Designing a minibinder against an AraC/XylS-type helix-turn-helix domain

A tyrosine on one of the target's helices is the landmark of this site, with a valine and a histidine-bearing loop just before it in the chain. The target is an HTH araC/xylS-type domain-containing protein from Paenibacillus, and the sequence used may be a single domain of it. All structures and binding effects here came from computer models, not from experiments.

Target sequence: MIDLRRKKASHQLKNAHEQITSNVRTYIQEHLAEGISLQMIADHVGLHPVYLSKVYKTVTRETIGDYLYSLRMKRASYLLLNSDLKIADVSKELGFLAPPHFIKIFKKHFGCTPQEFRTR

Starting binder, 65 residues: MSEEEREIYERLEEFADAIFAGGPPESFVQNAPRRVNEVFKSGKSPATKIALLDEIIAILRRYAQ

Predicted structure:
Amino acid sequence: MIDLRRKKASHQLKNAHEQITSNVRTYIQEHLAEGISLQMIADHVGLHPVYLSKVYKTVTRETIGDYLYSLRMKRASYLLLNSDLKIADVSKELGFLAPPHFIKIFKKHFGCTPQEFRTR
Amino acid sequence: MSEEEREIYERLEEFADAIFAGGPPESFVQNAPRRVNEVFKSGKSPATKIALLDEIIAILRRYAQ
């Protein structure tokens, strides 16, 4: 028989780890244009980067990098269709160091360049 | 990667696995990872960090019975 202390502790452990992953996602969303590193996220949440990566993967079943990639592509498509930003400025808003890298990643994801995507 | 860096990485993953195995009180779950991070920022030697992780993992494994 599971006593109430064990059941409550298990629930609180789950909530604590879910709060960590939520904080990671919020931080990434708010600081995307500044360039995101694992160390910056880890410093924000007060955890070692290796430990943080493991927690995130265990809870969400994807990596922090997978989330960052998905967020960047979703925001890229939004900015391309809903603003007049130049491709280089879209790249900068997403935290890419250089527009050629953004263009390559975008084309791999959507099957066309950002400029082509915008004019469709 | 150096041997010591590899040993630290492996122990940090083992530490996380032991936390997820369940059993520890909530205060331990909240505090131990933060204390580990603080020691890692303090400039202590790799040997000291490994010794800390080994000690914490042993404690956690007792909870996972």
């Amino acid at each position: 028989m599971i006593d109430l202390r064990r059941k409550k502790a298990s629930h609180q452990l789950k909530n604590a780890h879910e709060q960590i992953t939520s904080n990671v996602r919020t931080y990434i969303q708010e600081h995307l244009a500044e360039g995101i590193s694992l160390q910056m996220i880890a410093d924000h949440v007060g955890l070692h980067p290796v430990y943080l990566s493991k927690v995130y993967k265990t809870v969400t079943r994807e990596t922090i990098g997978d989330y960052l990639y998905s967020l960047r592509m979703k925001r890229a498509s939004y900015l391309l269709l809903n603003s007049d930003l130049k491709i280089a400025d879209v790249s900068k808003e997403l935290g890419f160091l250089a527009p050629p890298h953004f263009i390559k990643i975008f084309k791999k994801h959507f099957g066309c360049t950002p400029q082509e995507f915008r004019t469709r | 990667m150096s041997e010591e860096e590899r040993e630290i990485y492996e122990r940090l993953e083992e530490f996380a696995d032991a936390i997820f195995a369940g059993g520890p009180p909530e205060s331990f779950v909240q505090n131990a990872p933060r204390r580990v991070n603080e020691v890692f920022k303090s400039g202590k030697s790799p040997a000291t960090k490994i010794a800390l992780l080994d000690e914490i993992i042993a404690i956690l494994r007792r909870y996972a019975q």

Each candidate was made by mutating the current lead, the best design up to that point, and was compared with it. The starting binder was the first lead, although the model could not place it on the target with confidence.

Candidate 1. Q30M was predicted to bind better and became the current lead. With glutamine at this position in binder helix 2 there had been no reliable pose, whereas M30 lay against target A16. Methionine is flexible and nonpolar, so it probably suited the small hydrophobic surface of an alanine better than a polar amide did.

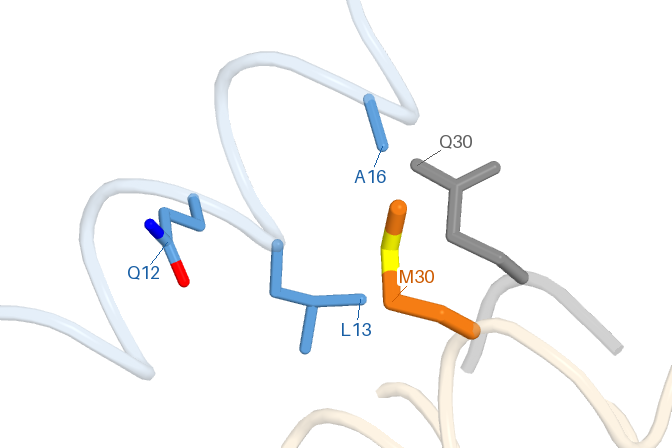
Q30M with target Q12, L13 and A16, showing the old side chain in gray, the new one in orange and target residues in blue. The close-ups each come from a single predicted structure, whose polar contacts are dashed; the description keeps to bonds found in a majority of the models.

Candidate 2. With F15L, predicted binding was greatly reduced, and the mutation was dropped. F15, in binder helix 1, had rested against target Y51, and with leucine the model no longer settled on a pose. Leucine is also hydrophobic, which suggests that the tyrosine needed the broad, flat face of a ring as its partner.

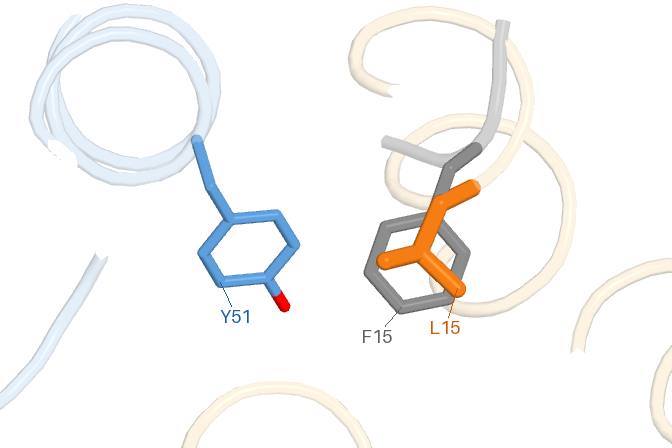
F15L beside target Y51.

Candidate 3. Y9W was predicted to bind worse and was not kept. Y9, in binder helix 1, had contacted target V50, but the tryptophan variant could not be placed reliably. The larger double ring may have been hard to accommodate beside that valine.

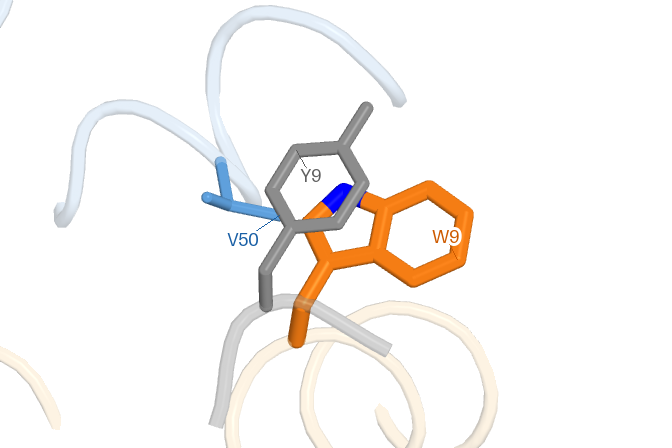
Y9W beside target V50.

Candidate 4. P24A improved predicted binding and was carried forward. The proline, in a binder loop, had made no lasting contact with the target, and the alanine only grazed target A9. Elsewhere, binder K41 gained a salt bridge to target D43. Proline restricts the backbone, so removing it may have let the binder settle differently, an effect reaching beyond the mutated residue.

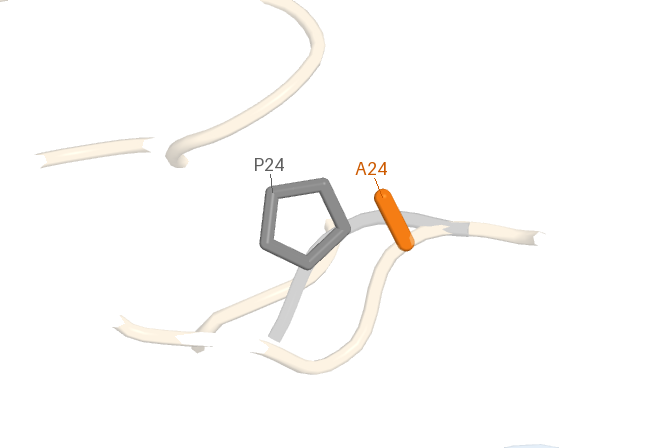
P24A, with no target residue near enough to draw.

Candidate 5. E26V was predicted to bind better, and it joined the lead. In binder helix 2, E26 had formed a hydrogen bond with target Q12, while V26 made a nonpolar contact with target A9. A hydrogen bond near the surface competes with water and may be worth little. As with M30, a hydrophobic side chain seemed to suit this target helix.

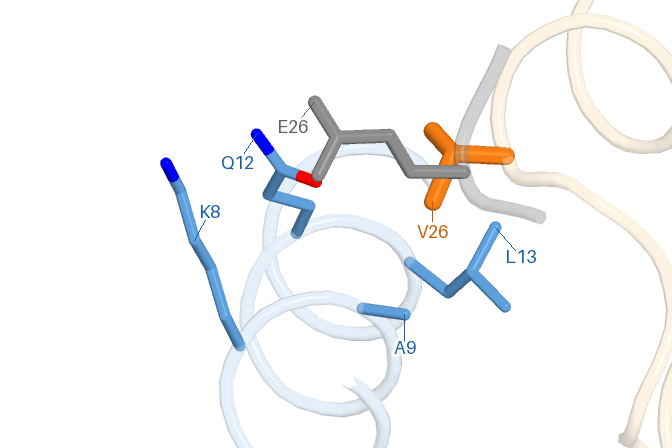
E26V with target K8, A9, Q12 and L13.

Candidate 6. Predicted binding fell sharply with L12A, so the lead stood. Both leucine and alanine at this helix 1 position touched target H48 and V50. Binder F20 lost its contact with target V59 and gained one with K54, which also formed a salt bridge with binder E13. Alanine probably filled much less of the space against H48 and V50, a reminder that touching the same neighbors does not mean fitting them equally well.

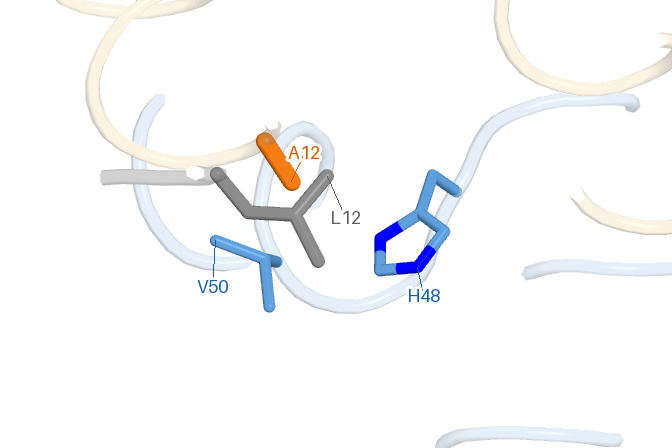
L12A with target H48 and V50.

Candidate 7. N37Q was predicted to bind much worse and was discarded. From binder helix 2, N37 had hydrogen-bonded to the backbone of target G46 and H48 and nestled against G46 and L47. With glutamine, no dependable pose emerged. The amide group was the same but the side chain was one carbon longer, so there was probably too little room for it against the target loop.

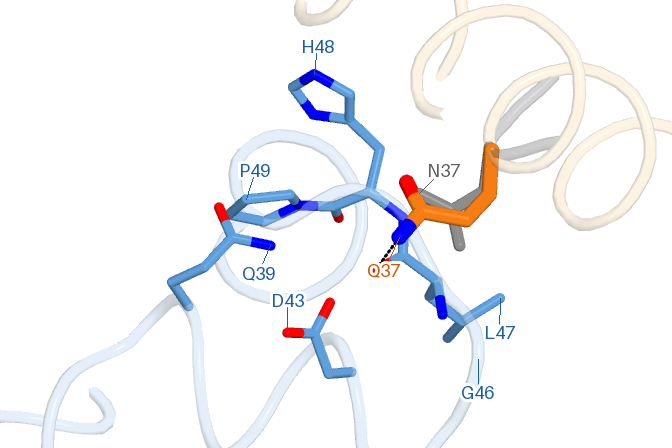
N37Q with target Q39, D43, G46, L47, H48 and P49.

Candidate 8. P33A gave improved predicted binding and became part of the lead. In binder helix 2, the alanine met target Y51 just as the proline had. Around it, binder I19 gained contacts with target L13 and Y51, and binder E13 formed a salt bridge with target K54. Binder A16, F20 and V26 lost their contacts with target Y51, V59 and A9, respectively. Alanine fits a helix more easily than proline, and the change may have let the helices seat better around the tyrosine.

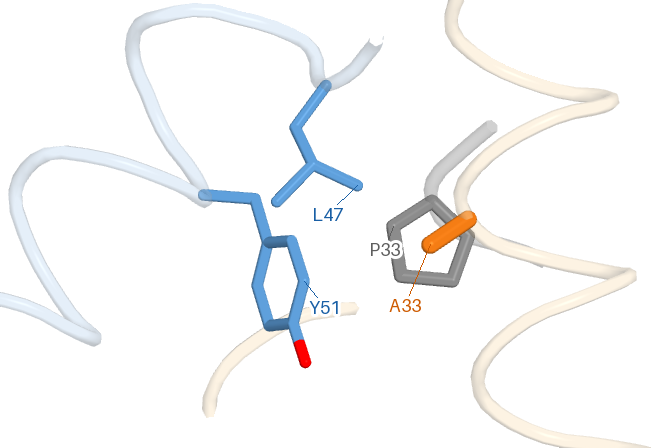
P33A with target L47 and Y51.

Candidate 9. L12T greatly reduced predicted binding and was set aside. Threonine still reached target H48 and V50, as leucine had. Binder A16 regained contact with target Y51, and the salt bridge from binder E13 to target K54 disappeared. That bridge had been gained with L12A, which also fared badly, so the likelier common cause was the loss of leucine's nonpolar bulk.

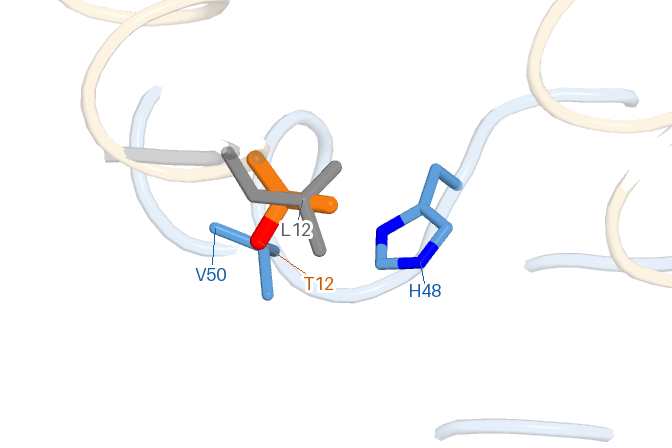
L12T with target H48 and V50.

Candidate 10. E14R left predicted binding essentially unchanged, and the lead kept its glutamate. Neither side chain at this helix 1 position made a persistent contact with the target. That probably explains why even a reversal of charge mattered so little.

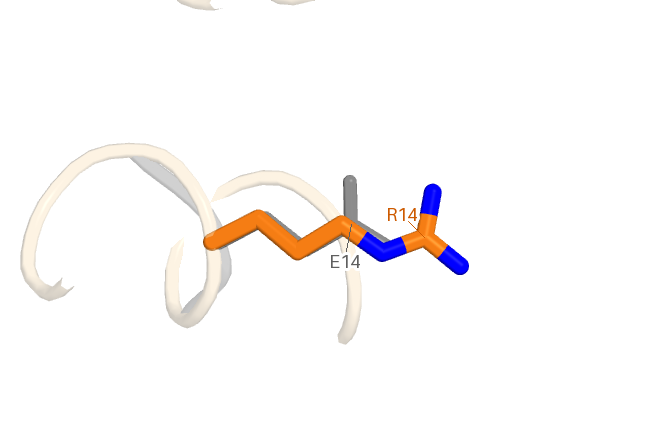
E14R, with no target residue within drawing range.

Candidate 11. F15Y was predicted to bind about as well as the current lead and was not adopted. The new ring lay against target Y51 as the old one had, and binder F20 gained a contact there too. Binder E13 lost its salt bridge to target K54, I19 its contact with target L13, and N37 its hydrogen bond to the target G46 backbone. Set beside F15L, this suggested that the aromatic ring mattered and that an added hydroxyl was tolerated.

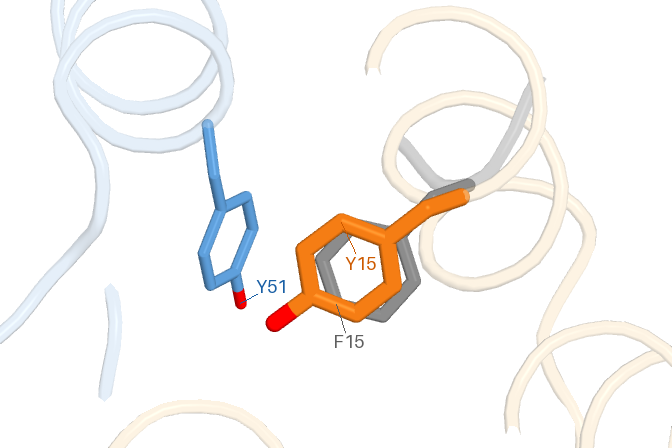
F15Y beside target Y51.

Candidate 12. For G23L, predicted binding was reduced, and the glycine stayed. In the binder loop, G23 had only brushed target R6 and A9, whereas leucine pressed against R6 and S10, so the fuller contact brought no benefit. Glycine permits backbone angles that other residues resist, and the loop may have needed them. The polar arginine and serine were also unlikely to reward a greasy side chain.

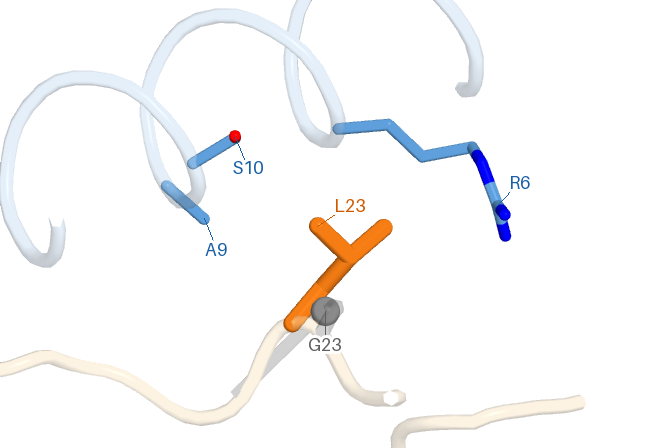
G23L with target R6, A9 and S10.

Candidate 13. E13M made little difference to predicted binding and was not retained. In binder helix 1, the glutamate's salt bridge to target K54 gave way to a methionine contact with target V50. Either the two interactions were of similar value, or neither contributed much.

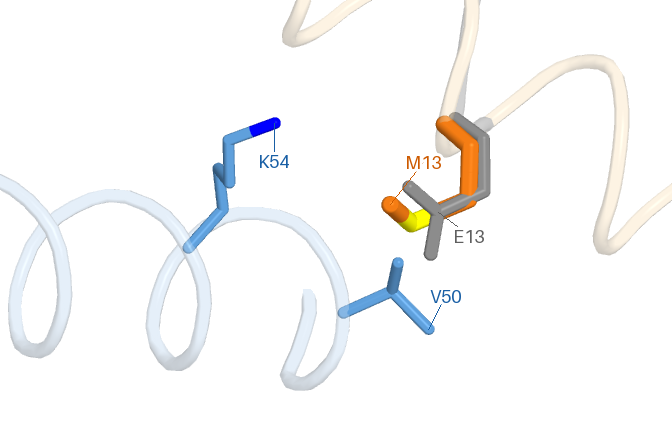
E13M with target V50 and K54.

Candidate 14. A16T and N37A, made together, were predicted to bind better, and both entered the lead. In binder helix 1, A16 had touched target K54, and T16 reached Y51 as well. In helix 2, A37 kept the contact with target L47 but gave up asparagine's contact with G46 and its hydrogen bonds to the loop backbone. Also lost were the salt bridge from binder E13 to target K54 and a backbone hydrogen bond from binder Q65 to target R6. Neither mutation was tested alone, so neither could take the credit. The N37 hydrogen bonds were evidently dispensable in this combination, consistent with crowding as the trouble with N37Q.

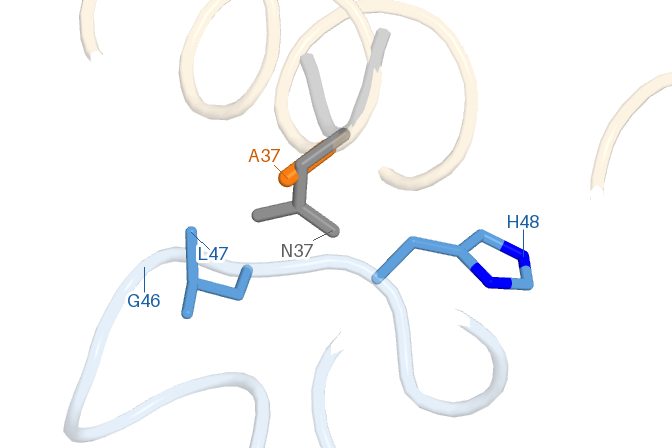
N37A with target G46, L47 and H48.

Candidate 15. F20K was predicted to bind far worse and went no further. F20, in binder helix 1, had sat among target H17, K54, V55 and T58, bridging separate helices. With lysine, the model found no trustworthy pose. The mutation probably removed a hydrophobic anchor while placing a positive charge near that of K54.

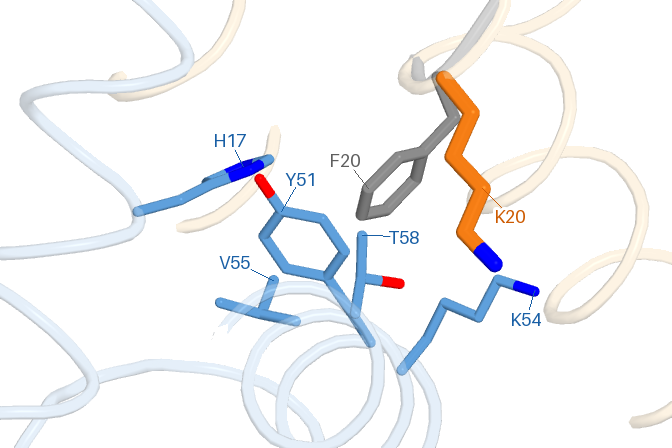
F20K, laid onto the earlier design's pose, with target H17, Y51, K54, V55 and T58.

Candidate 16. Predicted binding was about the same with Y9L, so the tyrosine remained. Y9 had rested on target V50, which leucine only skimmed. Taken with Y9W, this suggested that the contact was a minor one, at a position that tolerated a smaller side chain more readily than a larger one.

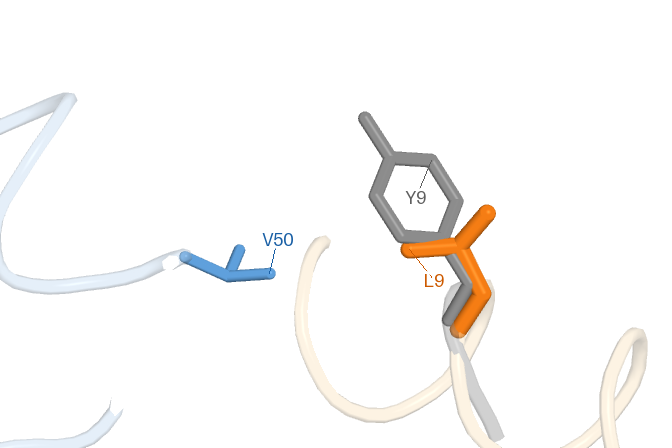
Y9L beside target V50.

Candidate 17. E14R combined with L60V reduced predicted binding, and neither was kept. Neither position, in binder helices 1 and 3 respectively, held a steady contact with the target before or after. Binder Y9 lost its contact with target V50, and a backbone hydrogen bond to target R6 was lost from binder Y63 and gained by G22. E14R alone had been neutral in an earlier lead, so suspicion fell on L60V, perhaps through the binder's own packing, but that mutation was never isolated.

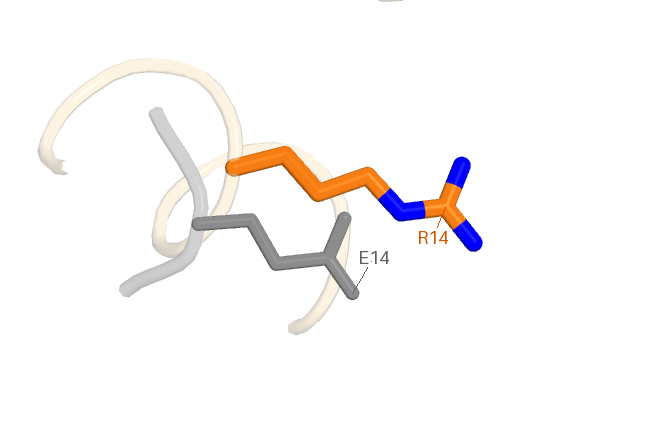
E14R, with no target residue close enough to show.

Candidate 18. N31R was predicted to bind neither better nor worse and was left out. In binder helix 2, neither asparagine nor arginine engaged the target consistently, so the position probably faced solvent. Binder F20 gained a contact with target Y51, to no evident benefit.

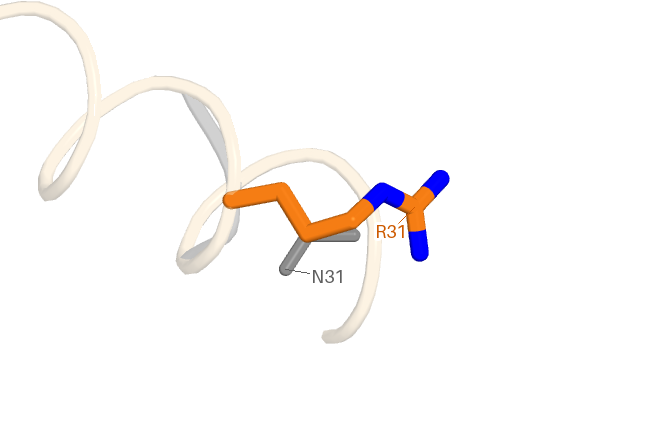
N31R, with no target residue near enough to include.

Candidate 19. With F20R, predicted binding was much reduced, and the lead was unchanged. The phenylalanine's contacts with target H17, K54, V55 and T58 again gave way to an uncertain pose. Arginine has a flat end group, but like lysine it is positively charged and strongly hydrated, and it apparently could not stand in for a nonpolar ring.

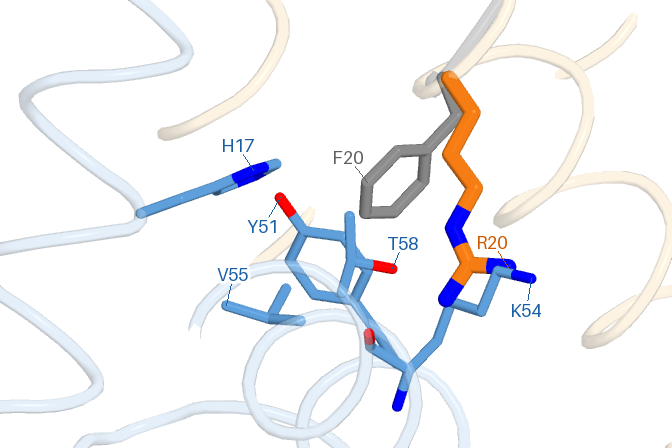
F20R, laid onto the earlier design's pose, with target H17, Y51, K54, V55 and T58.

The best design overall was candidate 14, carrying A16T, P24A, E26V, Q30M, P33A and N37A. It was predicted to bind far better than the starting binder, and its interface was modelled with confidence.

Final binder: MSEEEREIYERLEEFTDAIFAGGAPVSFVMNAARRVAEVFKSGKSPATKIALLDEIIAILRRYAQ

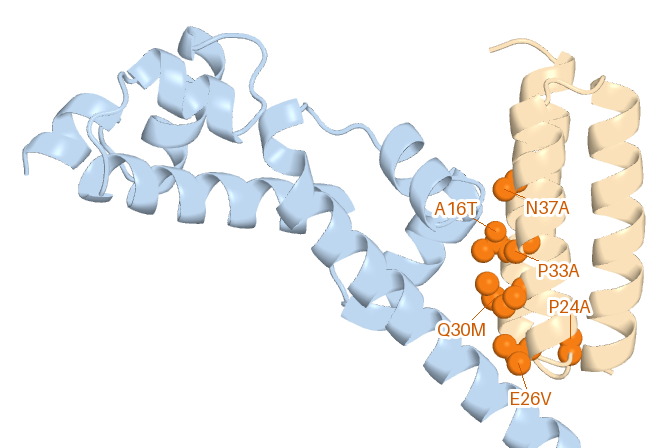
The whole final complex, with the target in pale blue, the binder in pale orange and side chains that differ from the start as orange spheres.

The predictions favored a largely hydrophobic face built around target Y51, which binder F15, T16, I19 and A33 surrounded. Three helix 1 positions appeared to carry the interface. Position 15 needed an aromatic ring, either phenylalanine or tyrosine. Position 12 needed the nonpolar bulk of leucine against target H48 and V50. Position 20 favored phenylalanine among target H17, K54, V55 and T58, although only positively charged replacements were tried.

Helix 2 did best with nonpolar side chains. In the final model, binder V26 met target Q12 and L13, V29 met L13, and M30 lay on I20. At the target loop, binder A37 touched L47 and F40 touched H48. The backbone of binder A21 and Y63 hydrogen-bonded to target R6, though these positions, like 19, 29 and 40, were never varied. Alanine was preferred to proline at binder positions 24 and 33.

The predictions argued against small side chains at binder position 12, loss of the ring at 15 and positive charge at 20. They also disfavored added bulk at 9, 23 and 37. Adding arginine away from the interface gained nothing, and the salt bridge to target K54 appeared not to be worth protecting at the expense of a close nonpolar fit.